Designing a nanobody against a PEP-utilising enzyme mobile domain

The target is a PEP-utilising enzyme mobile domain-containing protein from the Patescibacteria group, possibly a single domain of it: MQFKGISACPGKASGLVCIINHTDQFAHCTEENIVLLNQVKPNAALAKKVKAILAVHGGVTSHAAIVARENNKPAIVGLSEEILWKIKNGDMVEVDAEKGIVRKID

The starting nanobody, numbered sequentially along its chain, is: DVQLQASGGGSVQAGGSLRLSCVASQNLTDGNDTGWYRQVPGSQRERVALIYRKLKIYAGSVEGRFTISRDNAKNSIYLQMNNLKPEDSAVYYCRAYIGRSYWGQGTQVTVSS

Predicted structure:
């Protein structure tokens, strides 16, 4: 199962998904995580901590895309809300940010 | 490796103007987002202005006073700073994204009352 978005910053990463719906949830993510932002603006501290940044909606000039590029963090933006229904916290994903592909690992 | 050289800082009185320049060691294109950032000792670096193609984004505190521009033929990024205030005092850094982000070493801006 894979999802397509817009490449915001290239790189590859694999890790456990951490879904963020509110900024007070940033502490829930660790260095083992790939963060999935549901219309929440990341900060530099979160970007430096996680392995990759995924964002629902947005384009190459969105706040998530800009923060990712500022920190050289692999990132995909413009993901469909569908990903929020098909991926849960703790799911393992493989991110190819250059191709804009997120793949769920079973 | 890309190098960025920032210049044009200095001391001015409040209400004054300065123009910052940043020269990249490699070619710039419209697809390379570039910007100016500033940092006061003890604080995190903050975005001041960003330019990507025709899009310009400014921090609210500088909107209407600062103008970012880019001259790709000169591999240069500029920040025109008008109506300067003491709170604009900081070290200003340029950044260019060329496959990854590269940062300049900074230029000091000091605005006195």
């Amino acid at each position: 199962m894979q999802f397509k978005g817009i490449s915001a910053c290239p790189g590859k990463a694999s890790g456990l998904v951490c879904i963020i719906n509110h900024t007070d949830q940033f502490a829930h993510c660790t260095e083992e995580n790939i963060v999935l932002l549901n219309q929440v603006k990341p900060n530099a501290a979160l970007a430096k901590k996680v392995k990759a940044i995924l964002a629902v909606h947005g384009g190459v000039t969105s706040h998530a895309a800009i923060v990712a590029r500022e920190n050289n963090k692999p990132a995909i933006v413009g993901l469909s809300e569908e990903i929020l229904w098909k991926i849960k916290n703790g799911d393992m994903v493989e991110v190819d940010a250059e191709k804009g592909i997120v793949r769920k690992i079973d | 490796d890309v190098q960025l050289q920032a210049s044009g800082g200095g001391s001015v009185q409040a209400g004054g103007s300065l123009r910052l320049s940043c020269v990249a060691s490699q070619n710039l294109t419209d697809g390379n987002d570039t910007g100016w950032y500033r940092q006061v000792p003890g604080s995190q670096r903050e975005r001041v202005a960003l330019i990507y193609r025709k899009l310009k984004i400014y921090a609210g505190s500088v909107e209407g006073r600062f103008t970012i521009s880019r001259d790709n033929a000169k591999n240069s990024i500029y920040l025109q700073m008008n109506n300067l205030k003491p709170e604009d005092s900081a070290v200003y850094y340029c950044r260019a994204y060329i496959g990854r982000s590269y940062w300049g070493q900074g230029t000091q801006v000091t605005v006195s009352s």

All structures here are modeled, and the effects on binding are estimates that no experiment has tested.

In the first trial, we change the binder's Tyr52 to Phe, and this is predicted to boost binding. The tyrosine, in CDR2, rests against Val60 and Thr61 in a target loop, and phenylalanine keeps both contacts. Only the hydroxyl is gone, so a less polar ring presumably suits these methyl-bearing neighbors. This variant becomes the template, our name for the best design so far.

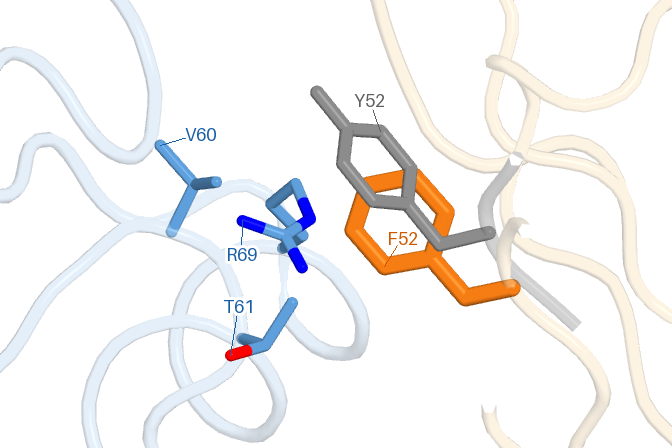
Tyr52 to Phe beside Val60, Thr61 and Arg69, with the old side chain in gray, the new one in orange and target residues in blue. In every panel, a dashed line is a polar contact in that particular model; the text goes by what most predictions agree on, which may be fewer bonds.

Next comes Leu50 to Met, also in CDR2, and predicted affinity decreases. Both side chains touch Ile66 on a target helix, so the contacts alone don't explain the drop. Perhaps branched leucine fits more snugly than the longer, more flexible methionine. We keep leucine.

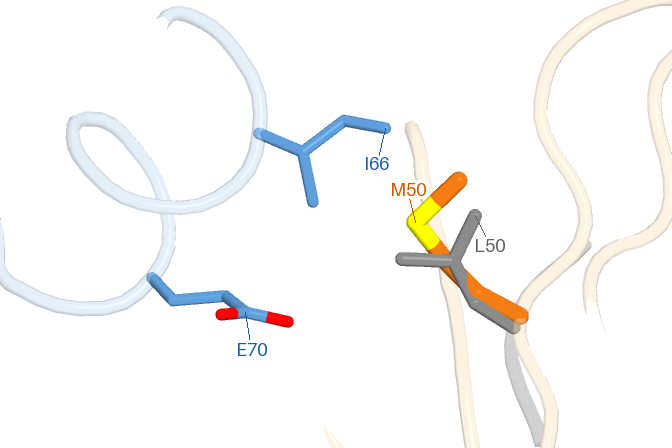
Leu50 to Met, with the target's Ile66 and Glu70.

We try Leu55 to His, and binding drops in the model. This CDR2 leucine only grazes the target's Thr61, and histidine finds no lasting contact. So light a touch seems little to lose, and the cost may lie in accommodating a polar ring. The template stays.

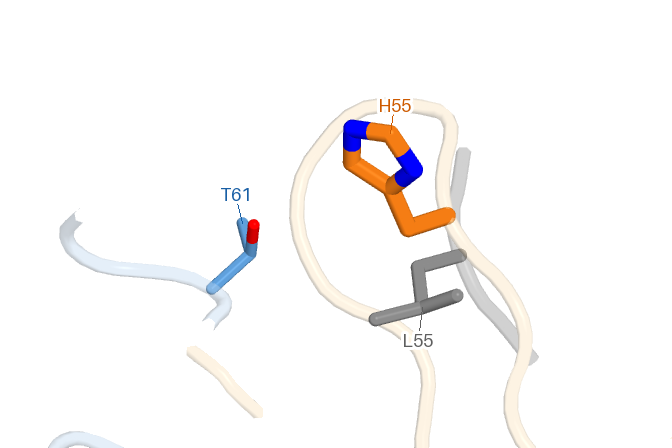
Leu55 to His, with the target's Thr61.

With Phe52 to Trp, predicted binding deteriorates sharply against the template. Phenylalanine sits on the target's Val60 and Thr61, whereas the tryptophan variant cannot be placed reliably on the target at all. A plausible reading is that there is room here for one ring but not for two fused rings. Phe52 remains.

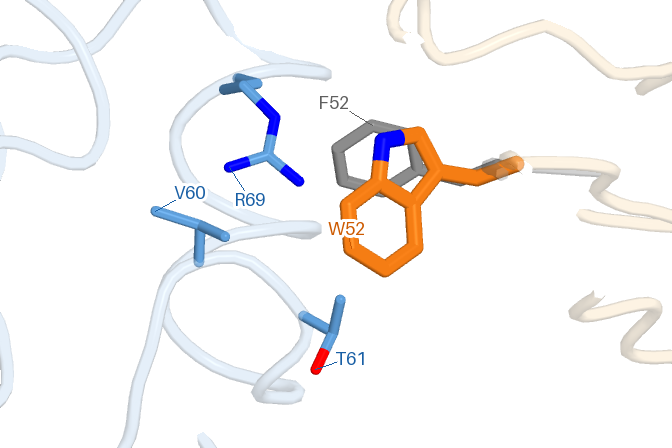
Phe52 to Trp, laid onto the template's pose, with the target's Val60, Thr61 and Arg69.

Introduced together, Asp33 to Ser and Leu50 to Thr leave the computed affinity severely compromised. In the template, Asp33 of CDR1 lies against the target's Arg69 and forms a salt bridge with it, while Leu50 covers Ile66. Serine has no charge, and threonine is shorter and more polar than leucine. The model finds no convincing arrangement, and we discard the pair without knowing how to divide the blame.

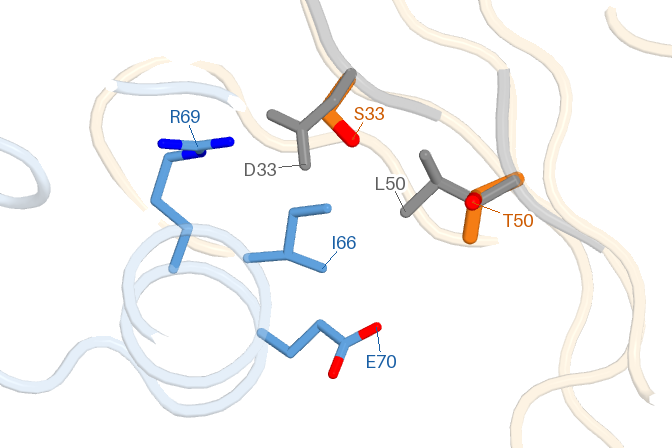
Asp33 to Ser and Leu50 to Thr, laid onto the template's pose, with the target's Ile66, Arg69 and Glu70.

The variant combining Thr34 to Gln with Tyr97 to Trp is predicted to bind better. Position 34, in CDR1, has no stable contact with the target before or after. In CDR3, Tyr97 lies against the target's Cys9 and Arg69, and tryptophan keeps both while reaching Pro10. The binder's Arg100 also settles against the target's Asn72. A broad ring is a natural partner for proline and arginine, but this trial cannot separate the two substitutions. Both enter the template.

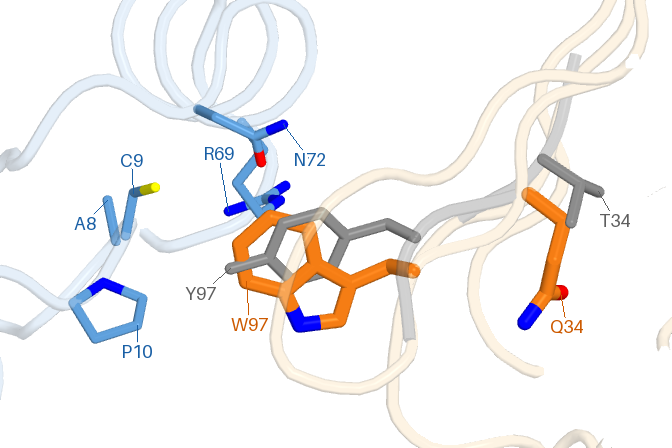
Tyr97 to Trp and Thr34 to Gln, with the target's Ala8, Cys9, Pro10, Arg69 and Asn72.

Swapping Leu55 to Ala in this template does not appreciably alter predicted binding. Leucine leans on the target's Thr61, and alanine gives that contact up, so it appears dispensable. This also suggests that histidine's trouble came from what it added. With nothing gained, we keep leucine.

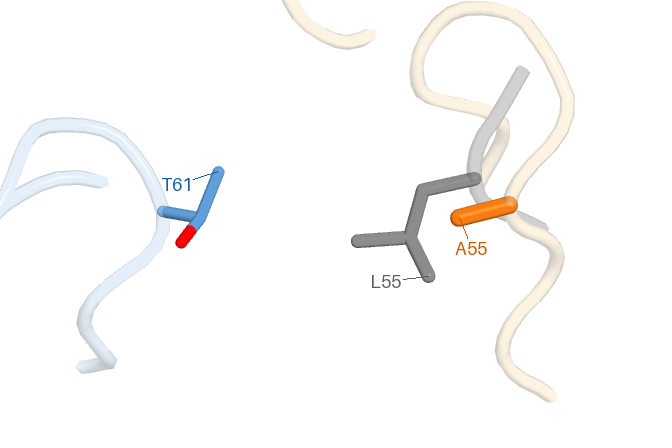
Leu55 to Ala, with the target's Thr61.

As a result of Asn32 to Gly, in CDR1, modeled affinity increases greatly. Asparagine has no persistent contact with the target, and glycine merely brushes Arg69, which hardly explains so large a gain. Glycine allows backbone shapes that other residues resist, so it may help the loop settle with neighboring Asp33 facing Arg69. We carry Gly32 forward.

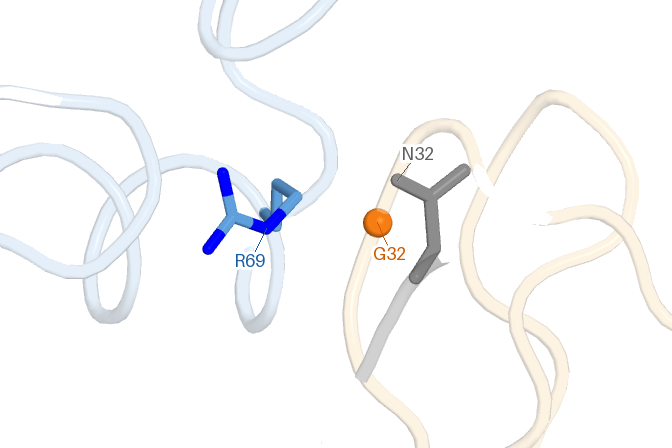
Asn32 to Gly, with the target's Arg69.

We now try Gly99 to Asp with Ser101 to Gly, both in CDR3, and the model shows binding falling steeply. Gly99 lightly touches the target's Pro10, and aspartate loses that contact. Ser101 makes two hydrogen bonds, one from its side chain to the backbone of the target's Arg69 and one through its own backbone to Asn72. Glycine keeps only the second. The nanobody also shifts, and its Phe52 comes off Thr61. Either substitution could be responsible, and neither is kept.

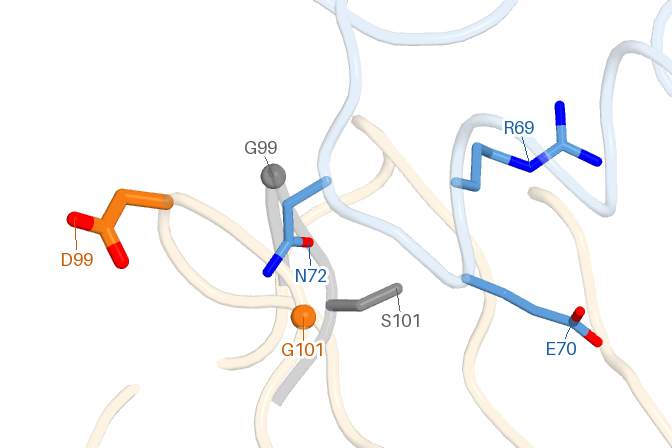
Ser101 to Gly and Gly99 to Asp, with the target's Arg69, Glu70 and Asn72.

For Leu50 to Asn together with Leu55 to Phe, predicted binding is far below the template's. The leucines rest on the target's Ile66 and Thr61 respectively, and the variant has no dependable placement. A polar amide is a poor match for isoleucine, and a ring at position 55 may crowd the loop, but we can't tell these effects apart. Both leucines stay.

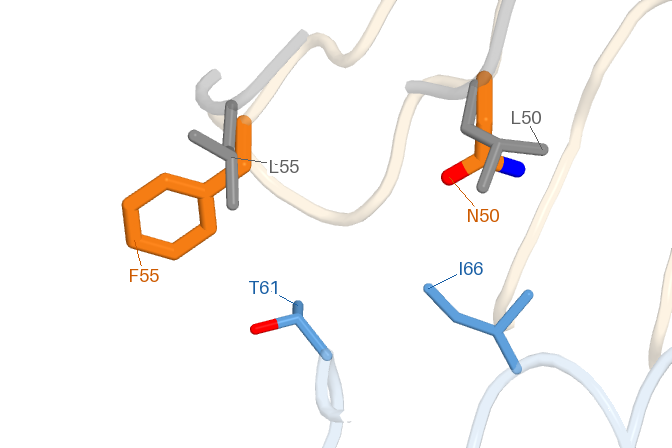
Leu50 to Asn and Leu55 to Phe, laid onto the template's pose, with the target's Thr61 and Ile66.

Introduced alone, Trp97 to His gives a lower computed affinity. Tryptophan spans the target's Cys9, Pro10 and Arg69, while the smaller, more polar histidine holds only Arg69. The binder's Asp33 gains some packing against Arg69, but its Arg95 now sits close to that same positive charge. Lost surface and repulsion could both contribute, and we retain tryptophan.

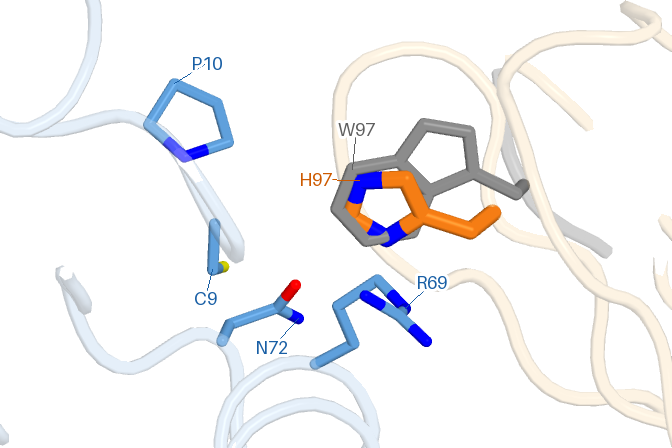
Trp97 to His, with the target's Cys9, Pro10, Arg69 and Asn72.

The Arg100 to Val variant is expected to bind worse. This CDR3 arginine lies along the target's Asn72, whereas valine just skims Asn72 and Pro10. A long side chain with a polar tip probably covers this loop residue better than a short, branched one. Arg100 stays.

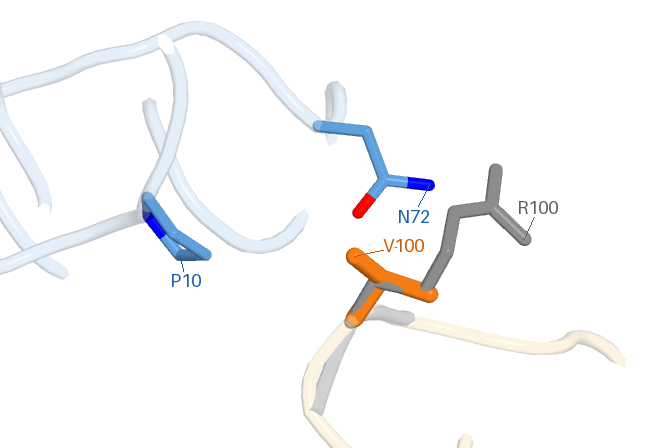
Arg100 to Val, with the target's Pro10 and Asn72.

Swapped into the template, Phe52 to Tyr and Ser101 to Asp badly impair predicted binding. Phe52 normally meets the target's Val60 and Thr61, and Ser101 bonds to Arg69 and Asn72, but this variant yields no trustworthy complex. The starting design accommodates Tyr52, so suspicion falls on aspartate, which cannot ordinarily donate a hydrogen bond to a backbone carbonyl as serine can. The trial doesn't isolate that effect, and we keep neither substitution.

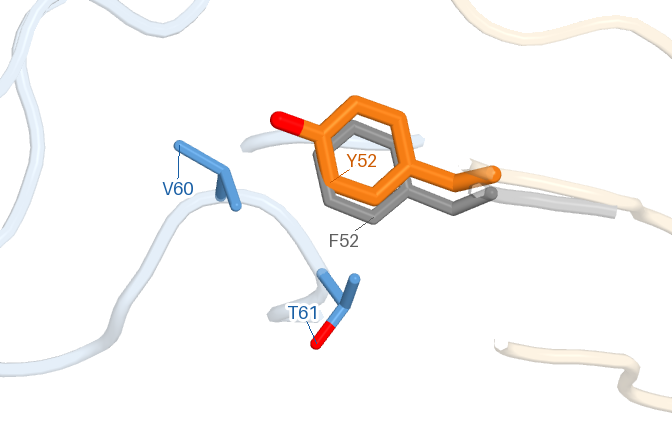
Phe52 to Tyr, laid onto the template's pose, with the target's Val60 and Thr61.

With Leu55 to Thr, predicted affinity holds. As with alanine, the contact with the target's Thr61 disappears at no evident cost. This position seems to accept small side chains, polar or not, and the template is unchanged.

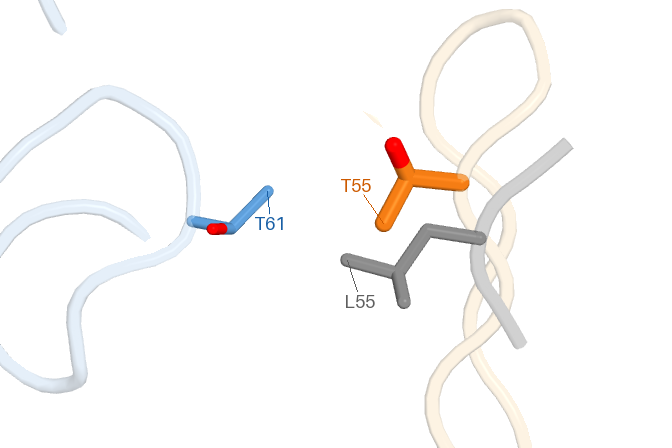
Leu55 to Thr, with the target's Thr61.

We try Asp33 to Ala by itself, and modeled binding drops dramatically. Alanine cannot make aspartate's salt bridge to the target's Arg69, and the model no longer settles on a binding arrangement. With only one substitution involved, we have good reason to infer that this charge pair anchors the interface. Asp33 stays.

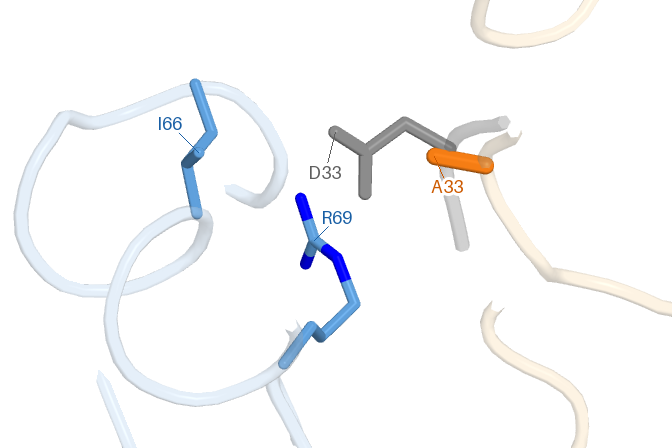
Asp33 to Ala, laid onto the template's pose, with the target's Ile66 and Arg69.

With Ser101 to Asn, predicted binding deteriorates. Asparagine still bonds to the backbone of the target's Arg69, and it now reaches Asn72 with its side chain where serine uses its backbone. However, the binder's Arg100 loses its hold on Asn72, and its Arg95 comes near the like-charged Arg69. The larger residue seems to keep its hydrogen bonds at its neighbors' expense, so we keep serine.

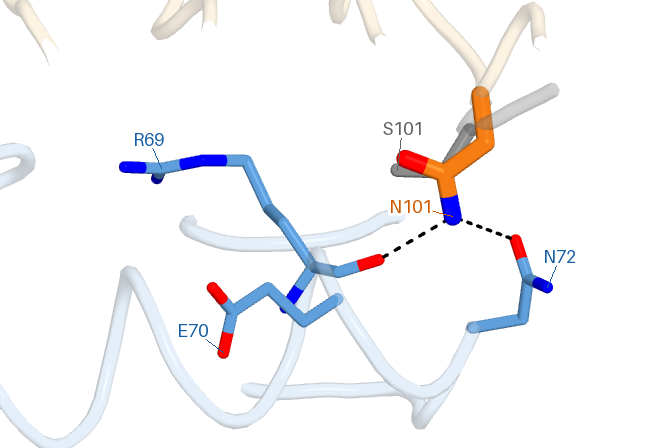
Ser101 to Asn, with the target's Arg69, Glu70 and Asn72.

When we introduce Leu28 to Ile, in CDR1, computed affinity is conserved. Neither residue is in regular contact with the target, as fits the neutral result of exchanging similar hydrophobic side chains away from the interface. Leucine remains.

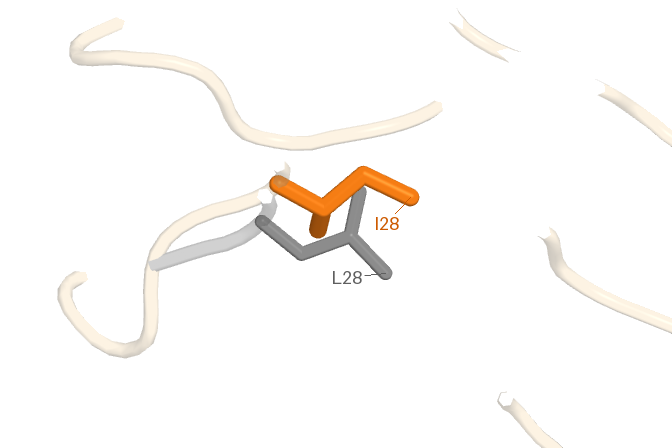
Leu28 to Ile, with no target residue close enough to be drawn.

The Leu50 to Ala variant is predicted to bind much worse. Leucine presses against the target's Ile66, and alanine no longer reaches it. Taken with the methionine result, this suggests that the site needs both hydrophobic bulk and a particular shape. We keep Leu50.

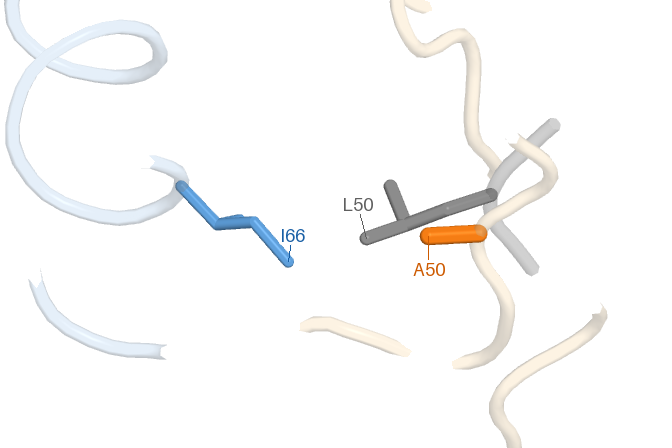
Leu50 to Ala, with the target's Ile66.

The best design overall therefore carries Asn32 to Gly, Thr34 to Gln, Tyr52 to Phe and Tyr97 to Trp. It is predicted to bind far better than the starting nanobody, with a confidently modeled interface, and its sequence is: DVQLQASGGGSVQAGGSLRLSCVASQNLTDGGDQGWYRQVPGSQRERVALIFRKLKIYAGSVEGRFTISRDNAKNSIYLQMNNLKPEDSAVYYCRAWIGRSYWGQGTQVTVSS

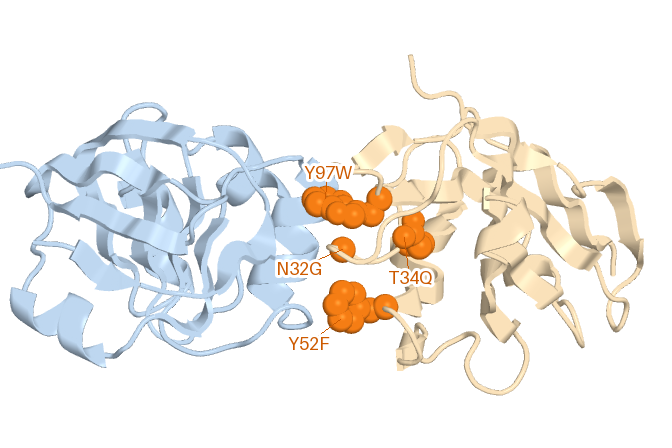
The final complex, with the target in pale blue, the binder in pale orange and the side chains that differ from the start as orange spheres.

So what does this target want? The predictions favor a binder that surrounds the helical residues Ile66, Arg69 and Glu70. Arg69 calls for a negative charge at binder position 33, a broad aromatic ring at 97 that also covers Cys9 and Pro10, and a small hydrogen bond donor at 101 for its backbone. Ile66 is best served by leucine at 50, Val60 and Thr61 by phenylalanine at 52, and Asn72 by arginine at 100. Glycine is strongly favored at 32, despite hardly touching the target.

The target's Glu70 meets the binder's Tyr37 through a hydrogen bond, Arg47 through a salt bridge, and Arg95 and Trp103 through packing, although no trial tests these positions. There is some freedom at 55, which accepts alanine or threonine but not histidine, and at 28, which accepts isoleucine. The predictions argue against removing the charge at 33, shrinking or lengthening Leu50, putting tryptophan at 52, shrinking 97 or 100, and enlarging Ser101, and they hint that the binder's positive charges should be kept clear of Arg69.